# Substitutions in a nanobody against ureidoglycolate hydrolase

The target, ureidoglycolate hydrolase: MFLNQGQPRFYLMRLPRRGLKFSQITRHTRCTQCLGSLHGKEWFIAVAPPADELQVDEIQAFRVPGDRFIKLEMGTWHAGPYFDHEEFIDFYNLELADTNLTDRETINLLQTYNLEFQIVP

The starting nanobody, numbered sequentially along the chain: QVQLVESGGGLVQAGGSLRLSCAASGFTVSDRVIGWYRQAPGKQRELVAAIRRYGAAAYADFVKGRFTISRGNAKNTVYLQMNSLSVEDTAVYYCATSENGSIYVDDIDYWGQGTQVTVSS

Co-folded model of the target and the binder:
């Protein structure tokens, strides 16, 4: 866990159903991030390895069972959490307090590569 | 030796549906990135959809949610379900794979023979 570049924040977030499609992917380079769902709900996330340039061919998606969490290493490209079987899912999240304000690099996959991605369970 | 054999093309009315099949031999479809491509008369071959080894599918922008790529686990086959077809979808459709996992036309190592899809107004 690398949390020394800011104020650590552990919090709950409620995410609405967004389906299993995405056209944006994001990375954080100043901390690791931990995510897990509450109440045993499975969910999905797409990831690609850390790299200065996103390698579209390396985007992969995973099912995350509700009995575990994931750790995203610094610079890991990710899109999610996604799900399509619940109206909302509550997640716990550990990152820096300002991660979403100052440590967020997002690529628009549709604009940059003319691609939309679908998670296939 | 890798082989890919497309089927399921034909003539269909605008607004109709077709399902294309790509039977693979010489490799397991779940072990590779496999894509569907199309070539209309006088046009360059272009990506339609690709399915990745780990849970993600990519779709060209022009698909607009109308097509779905999937795997048939028991039959070593990849499918393209095409709905809401229009005259602009008329083309020869190919399935393809590359050794390095690239989805870009210039990097494809193995092509099927193609199957004609013709959409009438």
């Amino acid at each position: 866990m690398f949390l020394n570049q800011g104020q650590p924040r552990f919090y709950l977030m409620r995410l609405p159903r967004r389906g299993l499609k995405f056209s944006q992917i994001t990375r954080h380079t100043r901390c690791t991030q931990c995510l897990g769902s509450l109440h045993g709900k499975e969910w999905f996330i797409a990831v690609a390895p850390p790299a200065d340039e996103l390698q579209v061919d390396e985007i992969q998606a995973f099912r995350v069972p509700g009995d575990r969490f994931i750790k995203l290493e610094m610079g890991t490209w990710h899109a999610g959490p996604y799900f399509d079987h619940e109206e909302f899912i509550d997640f716990y999240n550990l990152e820096l307090a300002d991660t979403n304000l100052t440590d967020r690099e997002t690529i628009n996959l549709l604009q940059t590569y003319n691609l939309e991605f679908q998670i296939v369970p | 030796q890798v082989q890919l054999v497309e089927s399921g093309g034909g003539l269909v009315q605008a607004g109709g549906s077709l399902r294309l099949s790509c039977a693979a031999s010489g490799f397991t479809v779940s072990d590779r990135v496999i894509g569907w491509y199309r070539q209309a008369p006088g046009k360059q071959r272009e990506l339609v959809a690709a399915i990745r080894r780990y849970g993600a599918a990519a779709y060209a922008d022009f698909v607009k949610g109308r097509f779905t790529i999937s795997r048939g686990n028991a039959k070593n086959t990849v499918y393209l379900q095409m709905n809401s077809l229009s005259v602009e979808d008329t083309a020869v459709y190919y399935c393809a794979t590359s050794e390095n996992g690239s989805i870009y036309v210039d990097d494809i190592d193995y092509w099927g023979q193609g199957t004609q899809v013709t959409v009438s107004s």

Every structure and binding outcome here comes from computation rather than experiment.

## A56V/Y104F

In short, what is the expected effect of A56V/Y104F on binding? A large enhancement, making this variant the current lead. In the binder's CDR2, Ala56 meets only target Gln60, whereas the branched valine also reaches Ile59 and Ala61. In CDR3, Phe104 settles against target Asp57, which the tyrosine only grazes. Closer packing probably helps, though either substitution could be responsible.

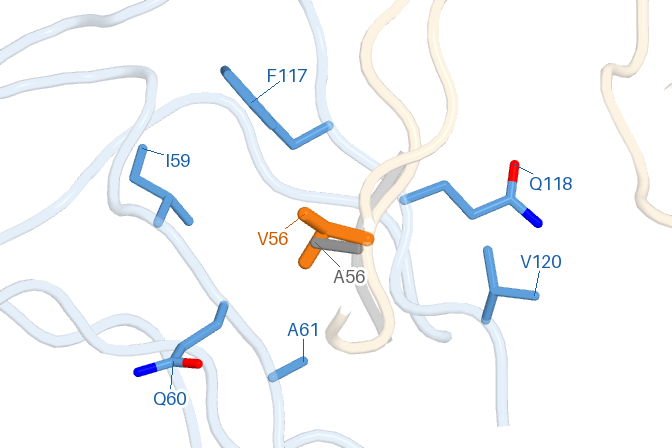
A56V, with the old side chain gray, the new one orange, and target residues including Ile59, Gln60 and Ala61 blue. Only one of the repeated predictions is pictured each time, with dashes for its possible hydrogen bonds; the text goes by what most predictions agree on, which may be fewer bonds.

## Y54G/A57D/G101N

Does Y54G/A57D/G101N reduce binding to the target? No, predicted binding increases, and all three substitutions join the current lead. Binder Gly54 gives up the tyrosine's contact with target Gln60 but keeps the backbone hydrogen bond to Ala61. Binder Asp57 adds contact with target Val120, while Asn101 stays peripheral. Binder Val56 gains target Phe22, and binder Arg52 loses its salt bridge to target Asp57. No single substitution can take the credit.

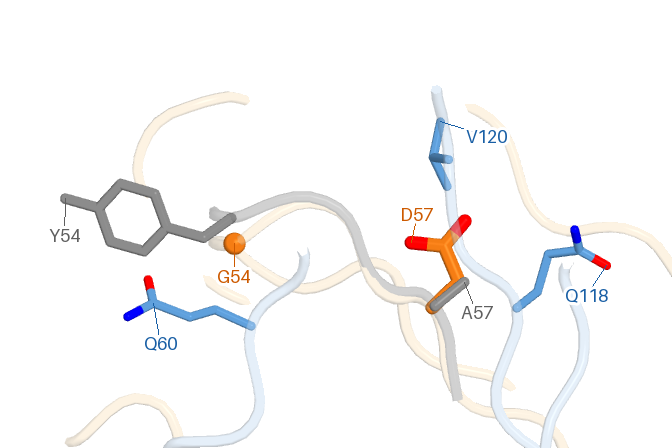
A57D and Y54G beside target Gln60, Gln118 and Val120.

## V56Y/D57H

Is the V56Y/D57H variant a stronger binder than the current lead, or a weaker one? A much weaker one, by prediction. Binder Tyr56 hydrogen-bonds to the backbone of target Ile59 but loses Phe22, while His57 keeps the aspartate's contacts. Binder Arg52 also loses its bond to target Val56. The aromatic ring may be too bulky for the space valine fills.

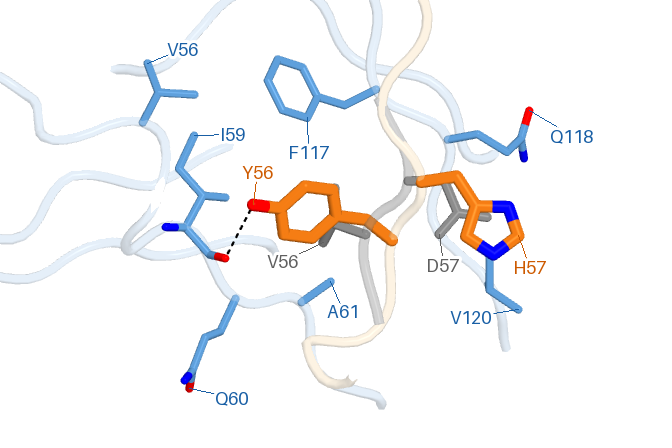
V56Y and D57H with target Ile59, Gln60, Ala61, Phe117 and Val120.

## S102K/I103Y/F104V

After S102K/I103Y/F104V, does the nanobody bind more or less avidly? Less avidly, the prediction suggests. In CDR3, Lys102 forms a salt bridge with target Asp57, and Tyr103 rests on that residue and Leu115, replacing faint contacts. Binder Val104, however, loses the phenylalanine's hold on target Val56 and Tyr113, which may outweigh those gains.

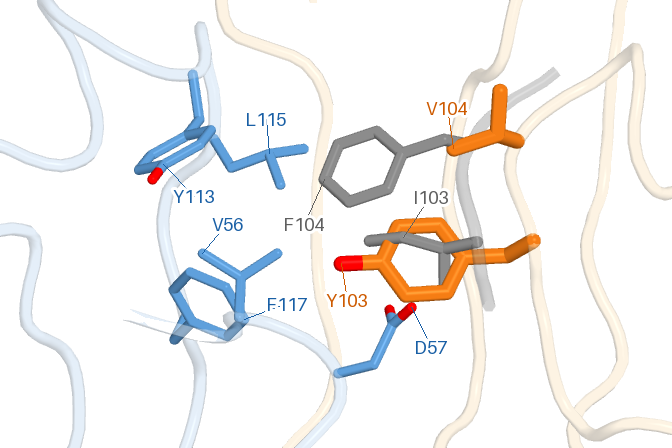
I103Y and F104V near target Val56, Asp57, Tyr113 and Leu115.

## G54Y/V56I

Could G54Y/V56I cost the binder some of its grip? Yes, the modelled grip loosens. Binder Tyr54 regains target Gln60, and Ile56 adds target Ile59 to the valine's partners. These contacts do not explain the decline, a reminder that touching more of the target need not mean fitting it better.

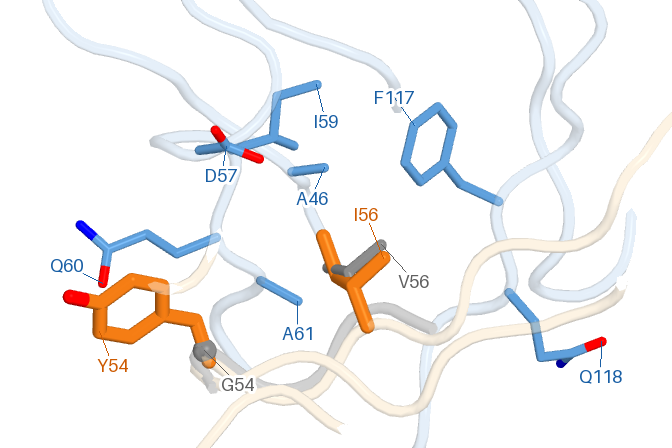
V56I and G54Y among target Ile59, Gln60, Ala61 and Phe117.

## G55A/V56S/N101R

What's the verdict on G55A/V56S/N101R? Unfavourable, with far weaker predicted binding. Binder Ala55 retains the backbone bond to target Val120, and Arg101 gains a salt bridge to target Glu58. But small, polar Ser56 loses the valine's packing against target Phe22, Gln60, Ala61 and Phe117. Underfilling this largely hydrophobic site is a plausible cause.

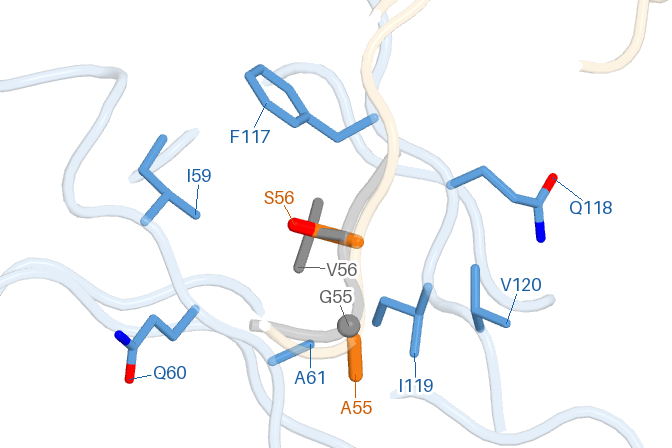
V56S and G55A with target Gln60, Ala61, Phe117 and Val120.

## T28I/D57A/F104Y

Briefly, what should we expect from T28I/D57A/F104Y? It is expected to diminish binding. Binder position 28, in CDR1, makes no lasting contact either way. Ala57 loses target Val120, and Tyr104 only brushes target Val56 and Tyr113, where phenylalanine sits firmly. The added hydroxyl may suit that patch poorly, although its effect is not isolated.

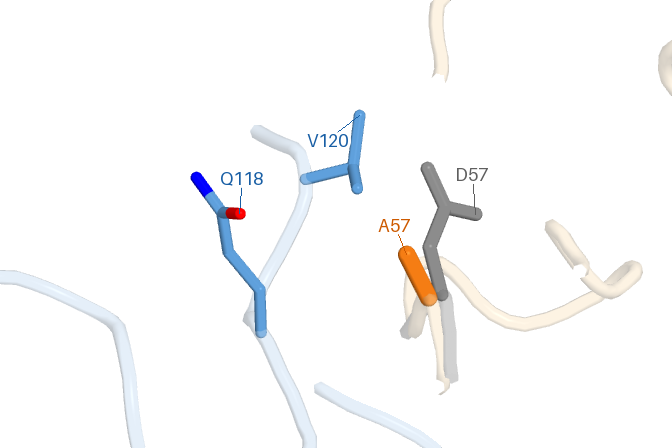
D57A beside target Gln118 and Val120.

## A58K

Does A58K reduce binding? Yes, predicted binding falls sharply. Binder Ala58 lies against target Phe117, between two binder residues that hydrogen-bond to the target's backbone. The variant cannot be placed reliably, so its contacts are unknown, but a long, charged lysine probably fits badly where a methyl group meets an aromatic ring.

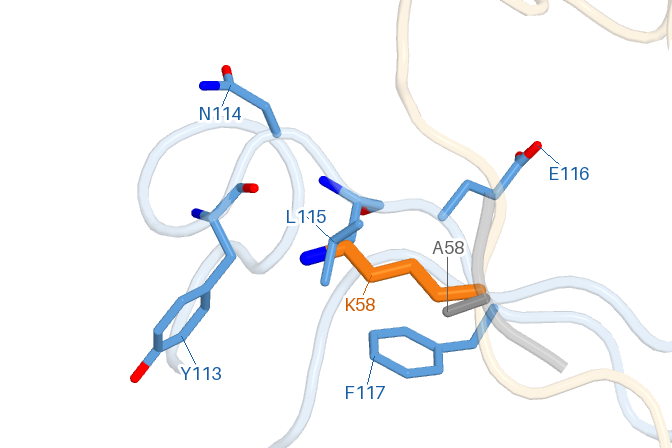
A58K laid onto the earlier design's pose, near target Leu115, Glu116 and Phe117.

## V56A/D57A

Which better describes V56A/D57A, stronger than the current lead or weaker? Far weaker, as computed. Binder Ala56 merely skims the site that valine fills, while Ala57 keeps its backbone bond to target Gln118 but loses Val120. As with serine, too small a side chain at binder position 56 seems the likely problem.

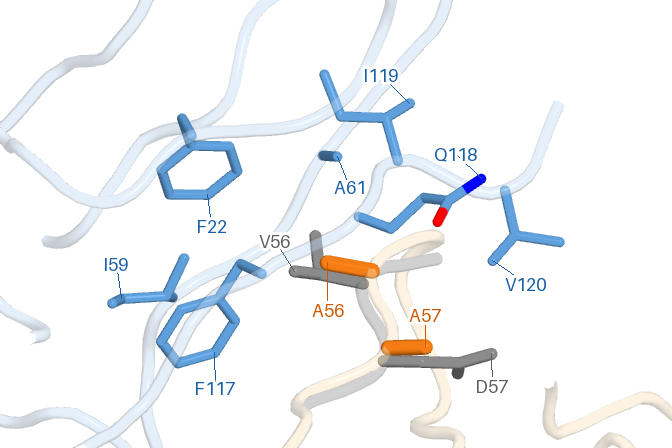
V56A and D57A with target Phe22, Ala61, Phe117, Gln118 and Val120.

## G55W/V56H

With G55W/V56H, is binding more or less avid? Much less avid, it seems from the prediction. In the current lead, Gly55 bonds to the backbone of target Val120, and Val56 nestles against target Phe22 and Phe117. No dependable arrangement emerges for the variant; adjacent bulky rings may keep CDR2 from seating.

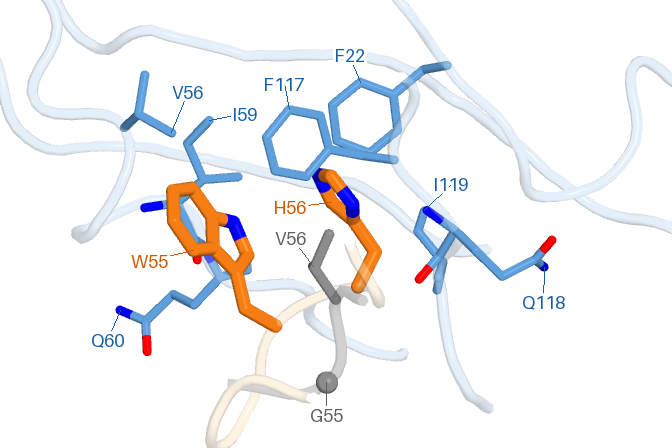
G55W and V56H laid onto the earlier design's pose, with target Phe22, Ile59, Gln60 and Phe117.

## G55M/N101A

Could G55M/N101A loosen the binder's grip? No, the predicted grip stays about as before, and the current lead stands. Binder Met55 keeps the backbone bond and adds packing with target Phe44, Ala61, Val120 and Pro121. Ala101 remains marginal, and binder Phe104 loses target Tyr113. Position 55 apparently has room for a flexible side chain, with no net benefit here.

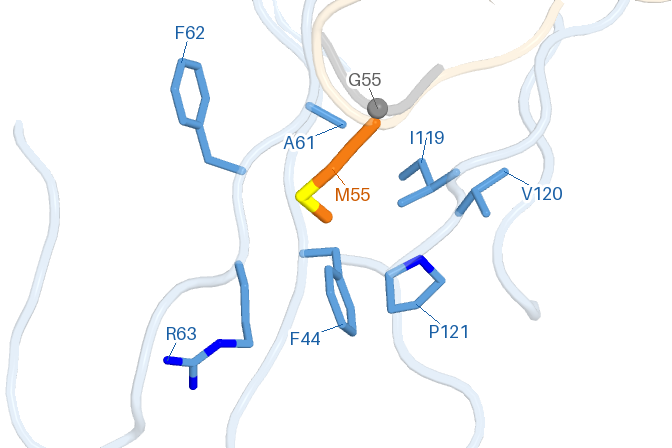
G55M among target Phe44, Ala61, Val120 and Pro121.

## A58V/S102Y/F104S

And the verdict on A58V/S102Y/F104S? Unfavourable: computed binding weakens. Binder Val58 reaches target Leu115 as well as Phe117, and Tyr102 lies against target Gln55 and Asp57 while hydrogen-bonding to Glu58. Ser104 loses target Val56 and Tyr113. Losing the phenylalanine again accompanies a decline, though crowding at binder position 58 could contribute.

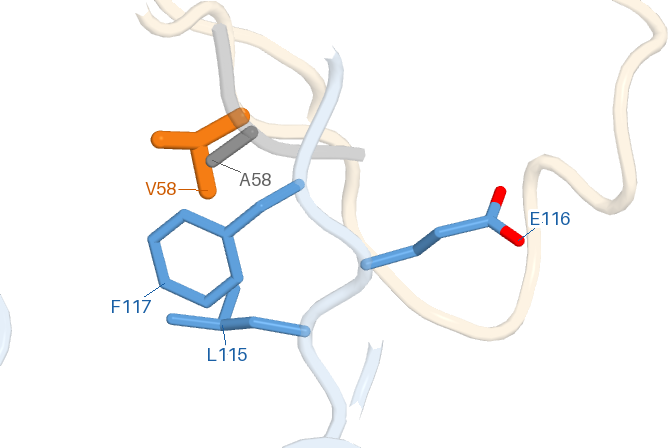
A58V facing target Leu115, Glu116 and Phe117.

## A58V/Y59P

What should A58V/Y59P do to binding? It is expected to diminish it greatly. Binder Tyr59 normally leans on target Gln118 and pairs with the backbone of Glu116. The variant has no trustworthy bound structure. Proline lacks an amide hydrogen and restricts the backbone, so it probably disrupts this pairing, although Val58 may share the blame.

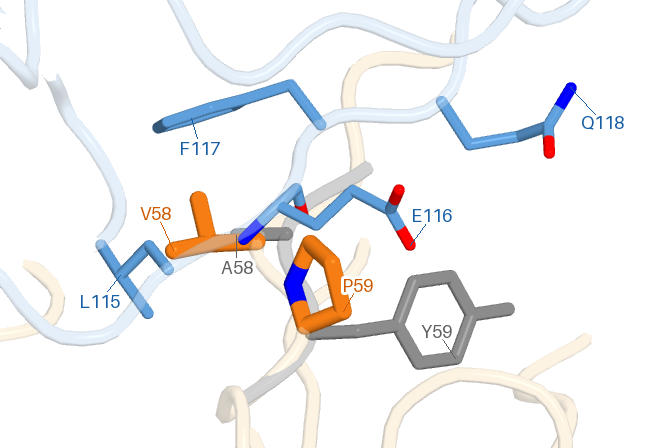
Y59P and A58V laid onto the earlier design's pose, along target Leu115 to Gln118.

## R52L

Does R52L reduce binding to the target? No, predicted binding increases, and this variant becomes the current lead. In CDR2, Arg52 hydrogen-bonds to the backbone of target Val56, Asp57 and Ile59. Leucine trades those bonds for packing against target Phe117, and binder framework residue Leu47 gains target Leu115. Arginine's bonds may not repay the cost of stripping water from its charge, a cost leucine avoids.

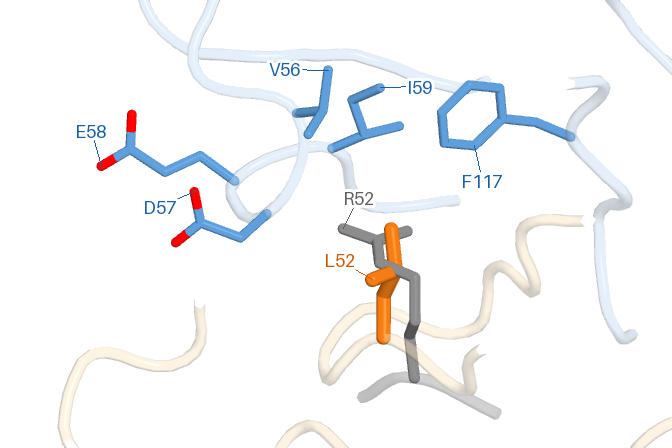
R52L with target Val56, Asp57, Ile59 and Phe117.

## D31E/D57A

Is D31E/D57A stronger or weaker than the current lead? Neither; it is predicted to bind about equally and is not carried forward. Binder position 31, in CDR1, has no stable contact before or after, and Ala57 preserves the backbone bond to target Gln118. Binder Leu52 shifts from target Phe117 to Asp57, without evident net cost.

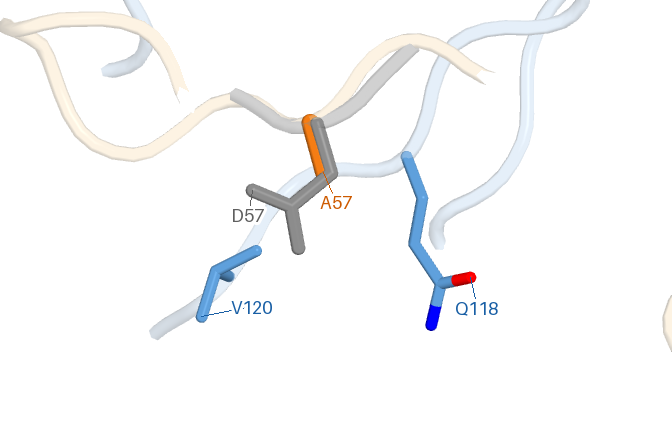
D57A near target Gln118 and Val120.

## R32K/D57A/D106A

After R32K/D57A/D106A, does the nanobody bind more or less avidly? Apparently neither; modelled binding looks unchanged, and the current lead stays. Binder positions 32 in CDR1 and 106 in CDR3 do not steadily engage the target in either form, and Ala57 still bonds to target Gln118, which probably explains the tolerance.

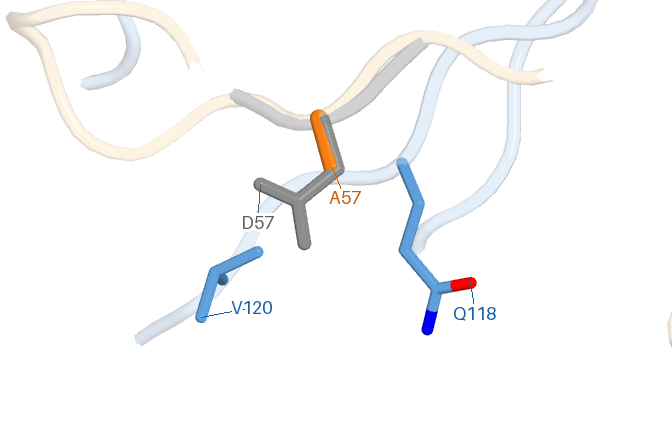
D57A with target Gln118 and Val120.

## D57A

Could D57A alone cost the binder some grip? No, the computed grip holds about steady, and the current lead keeps its aspartate. The bond to target Gln118 uses the backbone, so alanine maintains it. Binder Leu47, Leu52 and Val56 lose contact with target Leu115, Phe117 and Phe22 respectively, while Leu52 gains target Asp57. This neutrality points to V56A as the damaging half of V56A/D57A, although that variant still has Arg52.

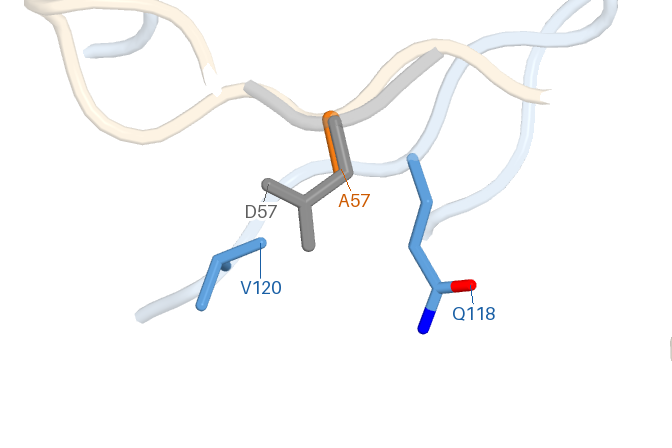
D57A alongside target Gln118 and Val120.

## What this target wants from a binder

The best design overall carries R52L/Y54G/A56V/A57D/G101N/Y104F and is predicted to bind far better than the start, with a confidently modelled interface.

Its sequence: QVQLVESGGGLVQAGGSLRLSCAASGFTVSDRVIGWYRQAPGKQRELVAAILRGGVDAYADFVKGRFTISRGNAKNTVYLQMNSLSVEDTAVYYCATSENNSIFVDDIDYWGQGTQVTVSS

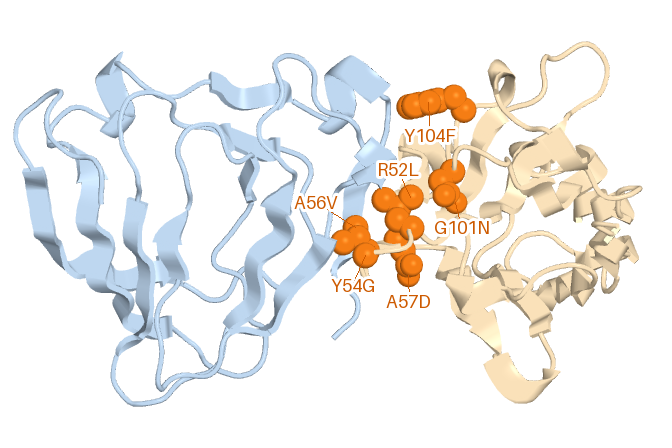
The whole final complex, with the target pale blue, the binder pale orange, and side chains that differ from the start as orange spheres.

The predictions favor an interface built on backbone pairing. Binder residues 54, 55, 57 and 59 in CDR2, and framework Asp61, hydrogen-bond to target Ala61, Val120, Gln118, Glu116 and Asn114 respectively.

Around target Phe117, they favor hydrophobic binder side chains of fitting size: leucine at 52, valine at 56 and alanine at 58. In CDR3 they favor Phe104, set against target Val56 and Tyr113. Single substitutions support Leu52 over arginine and Ala58 over lysine, whereas Val56 and Phe104 are inferred from combined changes. Binder position 57 accepts aspartate or alanine, and 55 appears to accept glycine or methionine.

The predictions argue against lysine at binder position 58 and, less directly, against proline at 59, smaller or bulkier residues at 56, and replacing Phe104. New salt bridges from CDR3 do not rescue the variants that lose this hydrophobic packing.